# A minibinder interface on glycine cleavage system H protein 2

Target sequence: MSNIPAELRYAQSHEWARLEADGSVTVGISDHAQEALGDVVFIELPELGKTLAAGQEAGVVESVKAASDIYSPIGGEVIAINEALADTPEDVNNDPYVSWFFKLKPSNPAELDKLLDAAGYQAAVDAEG

Starting binder sequence: PSFEDEYAAVKKFIFKYVRRELRGKSAERQRVGRILARFFRKVQEDEPLSDGEIDASLAEFSGDFARELKRKLKFYLGFLIRYRAWLRQ

Predicted complex (target, then binder):
Amino acid sequence: MSNIPAELRYAQSHEWARLEADGSVTVGISDHAQEALGDVVFIELPELGKTLAAGQEAGVVESVKAASDIYSPIGGEVIAINEALADTPEDVNNDPYVSWFFKLKPSNPAELDKLLDAAGYQAAVDAEG
Amino acid sequence: PSFEDEYAAVKKFIFKYVRRELRGKSAERQRVGRILARFFRKVQEDEPLSDGEIDASLAEFSGDFARELKRKLKFYLGFLIRYRAWLRQ
């Protein structure tokens, strides 16, 4: 059973979203996603300043056995990328909820309410299994 | 060892090599990384990948790094392709 923090929101494609106190949204991939990928060797992050739509391709996680697109869980402008993670991509495997990928200024914060809560995400993971 | 084991080992080696050699050159590392991902996907999916395509894809890069990366790619991706063919006989 994968660790699924209760305070986060989740996309069905396995991205997590954390609403920050300043209204920005931090995005990464779940523990389930990193387990399925295996050893991560490369992460393609979105460009700073790019505006993404909900569900739009934002980047790629490349592992030793697979590649997976990263989809933005909500629409927004990319206001930060985790360049340190790009230098040590294996940190995603060790600590997926600390190893954030990018941050958004949301176009419509209400889109967070459309994402899965932890229970809903657990159900989605179970249904995929 | 299986094809998948050899593929994973080669992929890990090449990506780590590029990360080390292009340390501090984030944009350049990202561009090379995308090219590598495409090459490895082609090999994984048994799509053709020639030495000429490797040279052409990396043409914007020069110097000792580019020369050595091309040499490693031709050798190790070539190995993976021939190893899979050998396993299928």

The site on glycine cleavage system H protein 2 combined a hydrophobic patch (Val41, Phe42 and Val64) with acidic residues, including Asp39, Glu44, Glu62, Asp87 and Glu90. The 89-residue starting binder met it with two helices rich in lysine and arginine. All structures here were computed, and every effect on binding is a prediction drawn from them, not a measurement.

## The hydrophobic patch and its acidic border

Arg41Ala in binder helix 2, compared with the starting design, was predicted to reduce affinity sharply. Arginine had formed a salt bridge with target Glu62, which alanine cannot supply. Losing that pairing may have been the cause, but the variant could not be placed reliably on the target. Arg41 stayed.

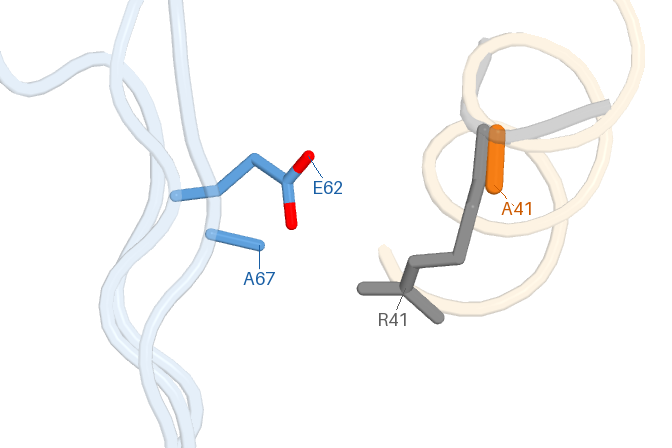
Arg41Ala overlaid on the earlier pose, with the old side chain in gray, the new one in orange, and target Glu62 and Ala67 in blue. These views use one predicted model apiece and draw its polar contacts as dashes; the description keeps to bonds found in a majority of the models.

The Lys12Tyr variant, altered in helix 1, was expected to bind more strongly than the starting design. Lysine had paired with target Asp39 and rested against Val41. Tyrosine lay against target Val64 instead, and binder Lys11 gained contact with target Ser63. Covering the valine with an aromatic ring was probably worth more than the salt bridge. The swap was carried forward.

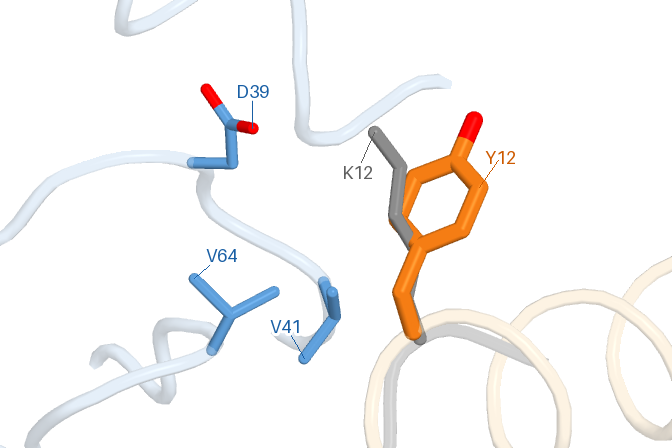
Lys12Tyr with target Asp39, Val41 and Val64.

Relative to the best design so far, Ala37Ile in helix 2 gave an equivalent predicted binder. Alanine had only grazed target Glu62, whereas isoleucine packed against both Glu62 and Phe42. Losses elsewhere may have offset this: binder Lys11 no longer touched target Ser63 as before, and binder Gln44 lost its hydrogen bond to the target Lys65 backbone. Ala37 was retained.

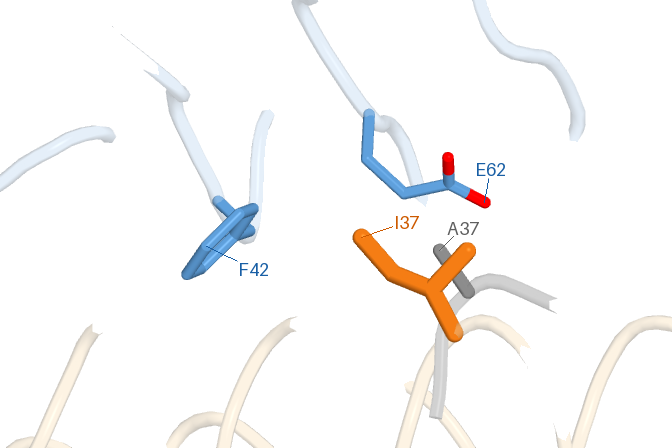
Ala37Ile with target Phe42 and Glu62.

With Tyr7Ile in helix 1, predicted affinity slipped. Tyrosine had just brushed target Val64, and isoleucine made no lasting contact with the target. So small a change in contacts did not readily explain the loss. Tyr7 stayed.

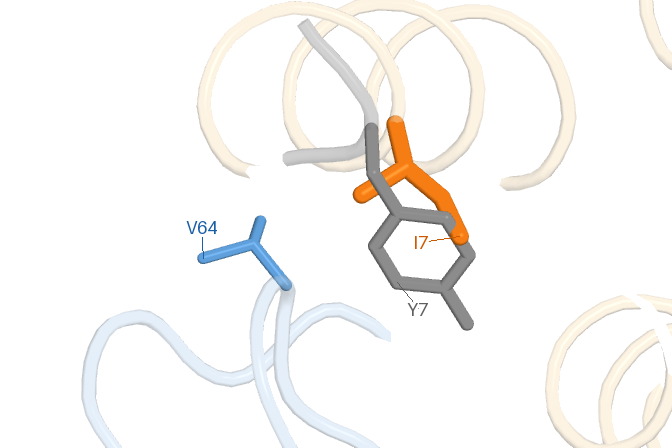
Tyr7Ile with target Val64.

The binder bearing Arg34Val in helix 2 was modelled to engage the target about as tightly as the best design so far. Valine kept arginine's packing against target Phe42 and Glu44 but gave up the Glu44 salt bridge, and binder Gln30 lost its hydrogen bond to the target Ile43 backbone. The salt bridge therefore appeared dispensable, though the swap was not adopted.

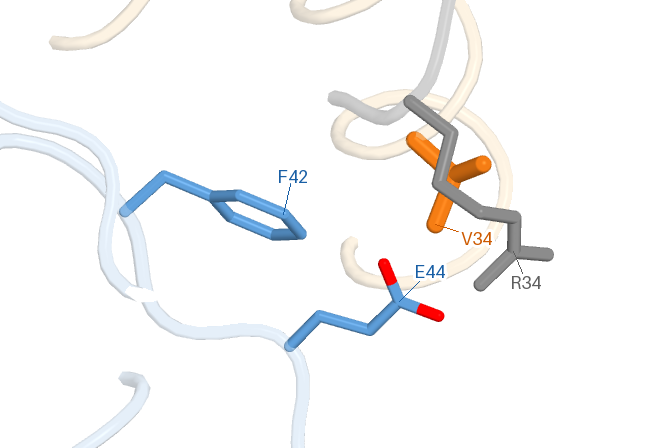
Arg34Val with target Phe42 and Glu44.

Tyr7Met, compared with the best design so far, was predicted to reduce affinity and was dropped. Like isoleucine, methionine lost the light touch on target Val64. Binder Arg19 gained contact with target Asp87, while binder Gln44 lost its bond to the target Lys65 backbone. Both results at position 7 suggested an indirect role for tyrosine, perhaps in supporting helix 1.

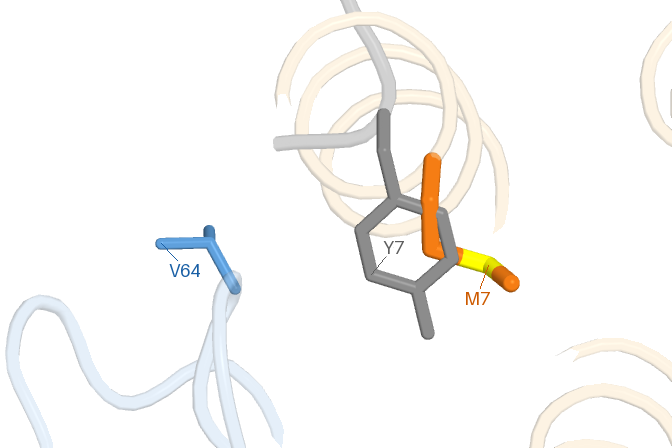
Tyr7Met with target Val64.

## The binder loop and its flanking helices

The Arg19Asn variant, altered late in helix 1, was expected to bind more strongly than the best design so far. Arginine had rested on target Pro89 and paired with Glu90; the shorter asparagine hydrogen-bonded to the target Val41 backbone. Binder Lys16 took over the salt bridge to target Glu90, the binder Gly24 backbone bonded to target Asp87, and binder Ser26 met target Glu83. A compact, neutral side chain may have let this region settle better. Asn19 was carried forward alongside Tyr12.

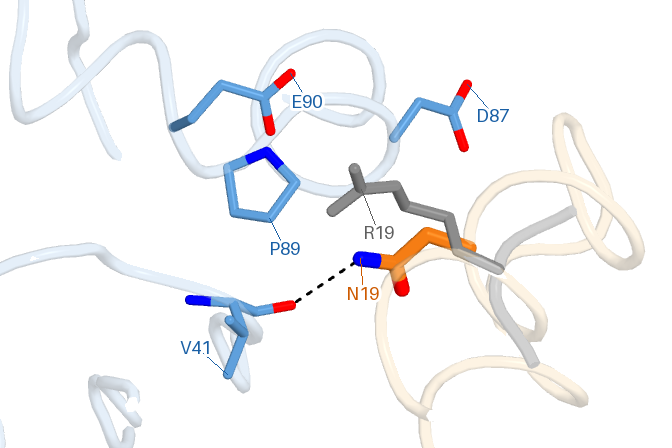
Arg19Asn with target Val41, Asp87, Pro89 and Glu90.

Relative to the best design so far, Gly24His in the loop between the helices made a far poorer predicted binder. The glycine backbone had hydrogen-bonded to target Asp87; with histidine, no dependable binding arrangement emerged. The loop may need glycine's small size or its access to unusual backbone angles. Gly24 was kept.

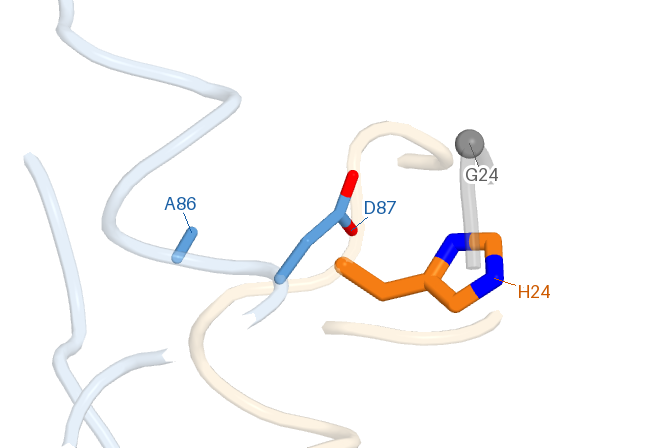
Gly24His overlaid on the earlier pose, with target Ala86 and Asp87.

With Asn19Lys, computed affinity fell. Lysine exchanged the bond to the target Val41 backbone for contact with Thr88 and a salt bridge to Glu90. Binder Ser26 moved from target Glu83 to a hydrogen bond with Asp87, while binder Gly24 and Arg29 lost their bonds to target Asp87 and Ala86, respectively. As with arginine, a long cationic side chain seemed a poor fit here, and Asn19 stayed.

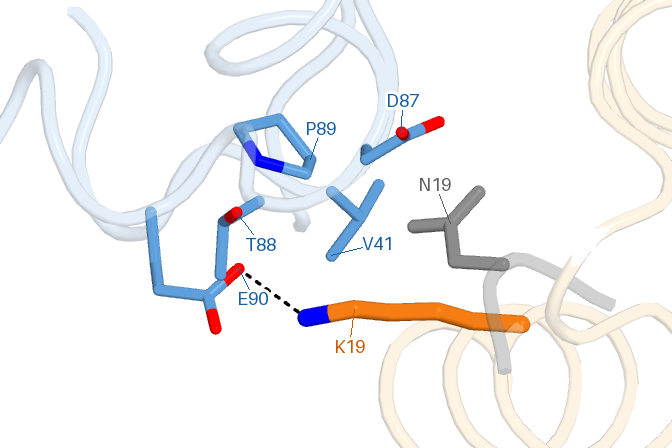
Asn19Lys with target Val41, Asp87, Thr88, Pro89 and Glu90.

## The target strands and the surface around Asp87

The binder bearing Gln30His in helix 2 was predicted to engage the target less tightly than the best design so far. Both side chains touched target Phe42, but histidine added contact with Glu44 and lost the hydrogen bond to the Ile43 backbone. Glutamine's flexible amide probably reached that strand more easily than a rigid ring could, and it was retained.

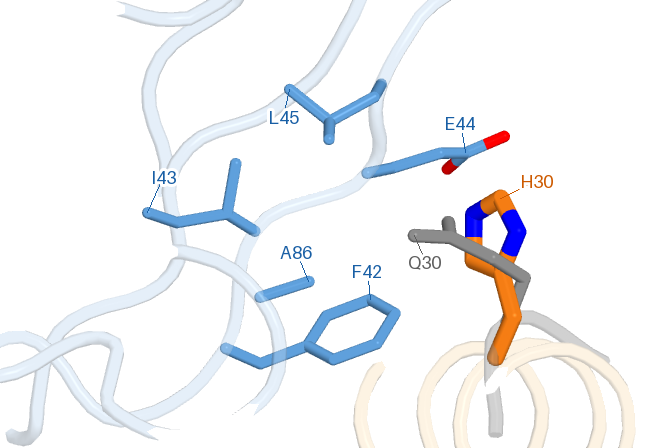
Gln30His with target Phe42, Ile43, Glu44 and Leu45.

Lys11Gln in helix 1, compared with the best design so far, was predicted to reduce affinity greatly. Lysine had packed against target Glu62 and Val64, formed a salt bridge with Glu62 and hydrogen-bonded to the Ser63 backbone. Glutamine merely skimmed these residues. Binder Ala37 and Arg41 picked up contacts with target Glu62, and binder Gln30 traded target Phe42 for the Leu45 backbone, but this evidently did not compensate. Lys11 stayed.

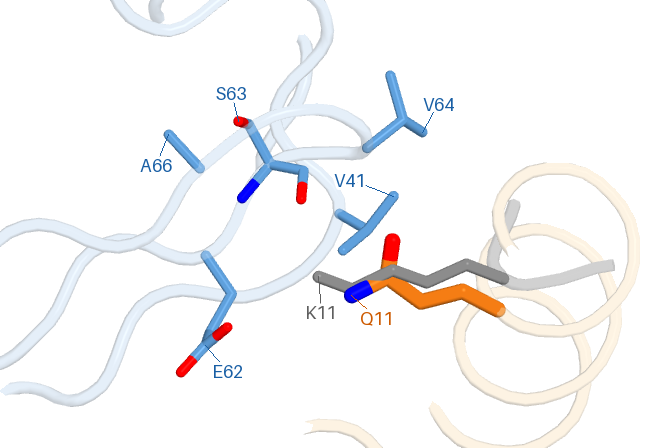
Lys11Gln with target Glu62, Ser63 and Val64.

The Asn19Phe variant was expected to bind on par with the best design so far. The ring replaced the bond to target Val41 with packing against Phe42, Asp87 and Pro89, and binder Arg41 regained its salt bridge to target Glu62. Contacts at binder Gly24, Ser26 and Arg29 changed just as they had with Asn19Lys, so those shifts alone did not dictate the outcome. Aromatic packing may have balanced the lost hydrogen bonds. Asn19 was kept.

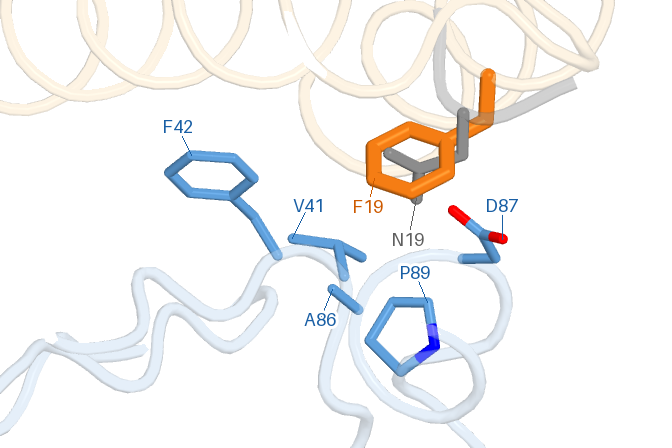
Asn19Phe with target Val41, Phe42, Asp87 and Pro89.

Relative to the best design so far, Gly33Ser in helix 2 made a poorer predicted binder. Serine pressed against target Phe42, which glycine had scarcely reached, but binder Ser26 lost contact with target Glu83 and binder Gln30 lost its bond to the target Ile43 backbone. Even this small side chain may have nudged the helix away from the surface. Gly33 remained.

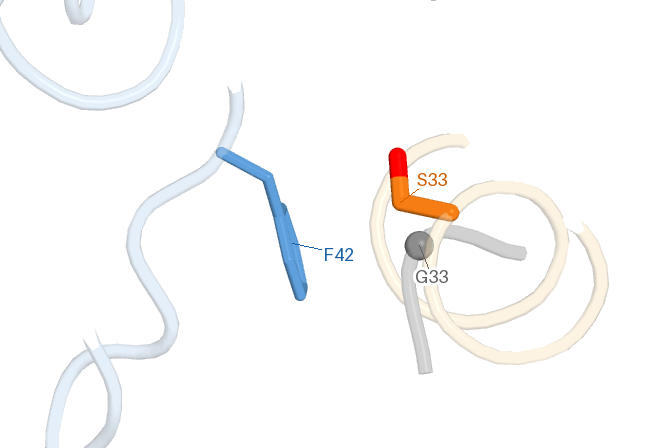
Gly33Ser with target Phe42.

With Arg29Ile in helix 2, predicted affinity climbed. Arginine had packed against target Ala86 and Asp87, bonding to the backbone of the first and forming a salt bridge with the second. Isoleucine kept only the Asp87 packing, while binder Gln30 left target Phe42 and gained a hydrogen bond to the Leu45 backbone. That bond, or the lower cost of ordering a less flexible side chain, may have helped, though the contacts gave no clear explanation. Ile29 was carried forward.

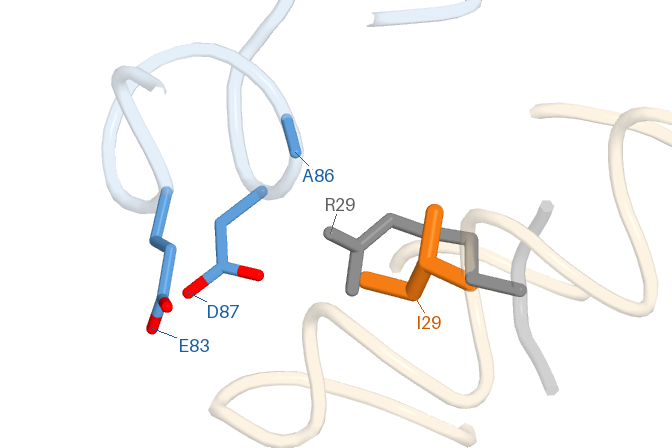
Arg29Ile with target Glu83, Ala86 and Asp87.

The binder bearing Ser26Lys, early in helix 2, was modelled to hold the target less tightly than the best design so far. Serine had touched and hydrogen-bonded to target Glu83. Lysine lost that bond, stretched across target Glu83, Ala86 and Asp87, and formed a salt bridge with Asp87. Serine's small size and hydrogen bond apparently suited this spot better, and it stayed.

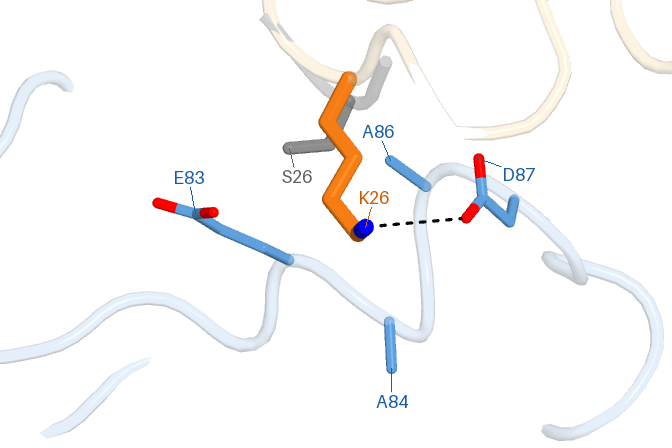
Ser26Lys with target Glu83, Ala86 and Asp87.

## Helix 1 and the target's Val64 loop

Phe15Trp, compared with the best design so far, was predicted to lower affinity. Tryptophan preserved phenylalanine's packing against target Val41 and Phe42 and also reached Glu62. The larger ring may have crowded this acidic partner of binder Lys11, although no lost contact confirmed that. Phe15 was retained.

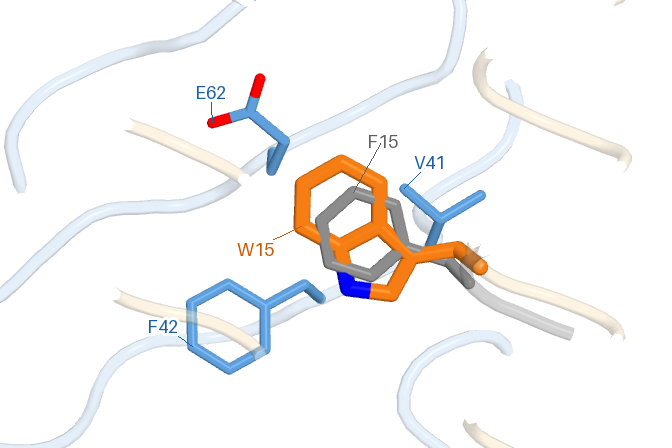
Phe15Trp with target Val41, Phe42 and Glu62.

The Lys11Asn variant was expected to bind far more weakly than the best design so far. A hydrogen bond to target Glu62 replaced lysine's salt bridge, packing and backbone bond, while binder Phe15 gained contact with the same glutamate. Together with Lys11Gln, this suggested that the position needed lysine's reach, its charge, or both. The swap was dropped.

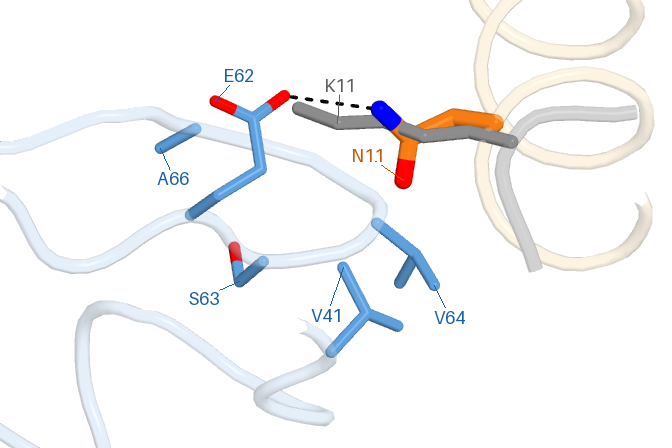
Lys11Asn with target Glu62, Ser63 and Val64.

Relative to the best design so far, Ala8Tyr yielded a comparable predicted binder. Alanine already sat against target Val64, and tyrosine extended the contact to Lys65. There seemed to be room for a ring beside this target loop but little reward for adding one, so Ala8 stayed.

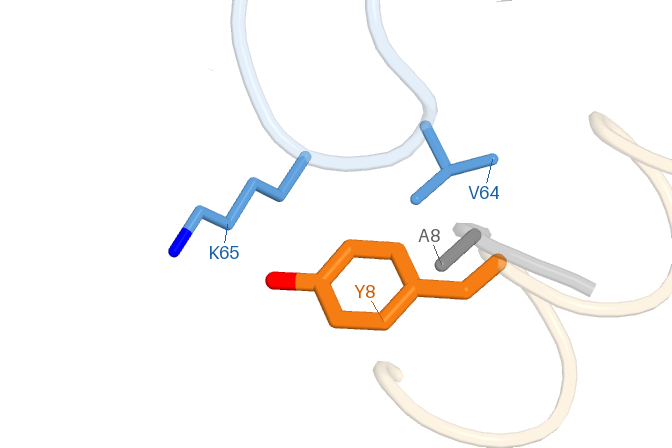
Ala8Tyr with target Val64 and Lys65.

With Glu4Asp, near the beginning of helix 1, computed affinity was preserved. Neither side chain made a persistent contact with the target, and the swap kept the negative charge, which likely explained the lack of effect. Glu4 was left in place.

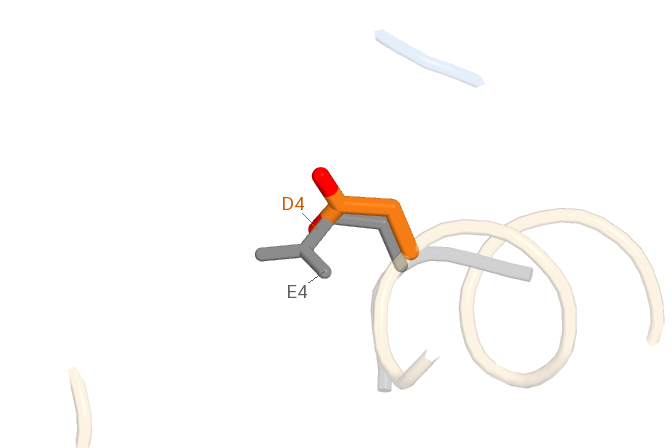
Glu4Asp, with no target residue close enough to be drawn.

## The whole interface

The best design overall combined Lys12Tyr, Arg19Asn and Arg29Ile. It was predicted to bind far better than the starting design, and its interface was modelled with confidence.

Final binder sequence: PSFEDEYAAVKYFIFKYVNRELRGKSAEIQRVGRILARFFRKVQEDEPLSDGEIDASLAEFSGDFARELKRKLKFYLGFLIRYRAWLRQ

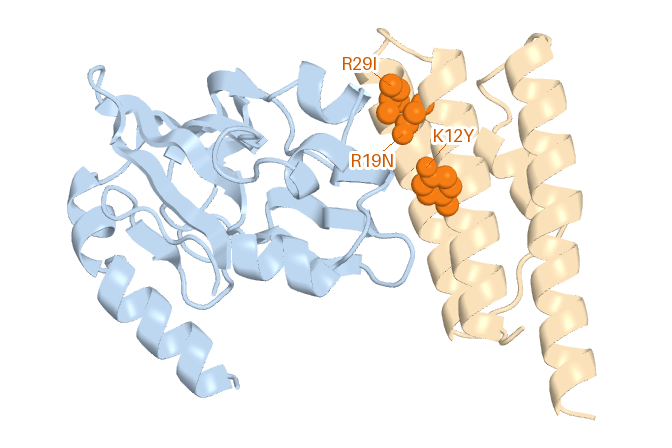
The final complex, with the target in pale blue, the binder in pale orange and the side chains that differ from the start as orange spheres.

On binder helix 1, the predictions favored a long, positive lysine at position 11, reaching target Glu62 and the Ser63 backbone; both neutral amides tried there were very costly. Around it they favored tyrosine at 12 against target Val64, phenylalanine rather than tryptophan at 15 against target Val41 and Phe42, and tyrosine at 7 despite its slight contact. Binder position 19 did best with a neutral side chain, either asparagine for a backbone hydrogen bond or phenylalanine for packing.

In the binder loop and helix 2, the predictions favored glycine at 24 and 33, serine at 26 facing target Glu83, isoleucine at 29 against target Asp87, and glutamine at 30 bonding to the target Ile43 and Leu45 backbone. They also supported keeping binder Arg41, although its salt bridge came and went between models. Binder positions 4, 8, 34 and 37 tolerated the swaps tried without benefit.

The predictions argued against adding positive charge simply because the site was acidic: at binder positions 12, 19, 26 and 29, neutral residues outranked ones that formed salt bridges. They also argued against extra bulk at binder positions 15, 24 and 33, even where it touched more of the target.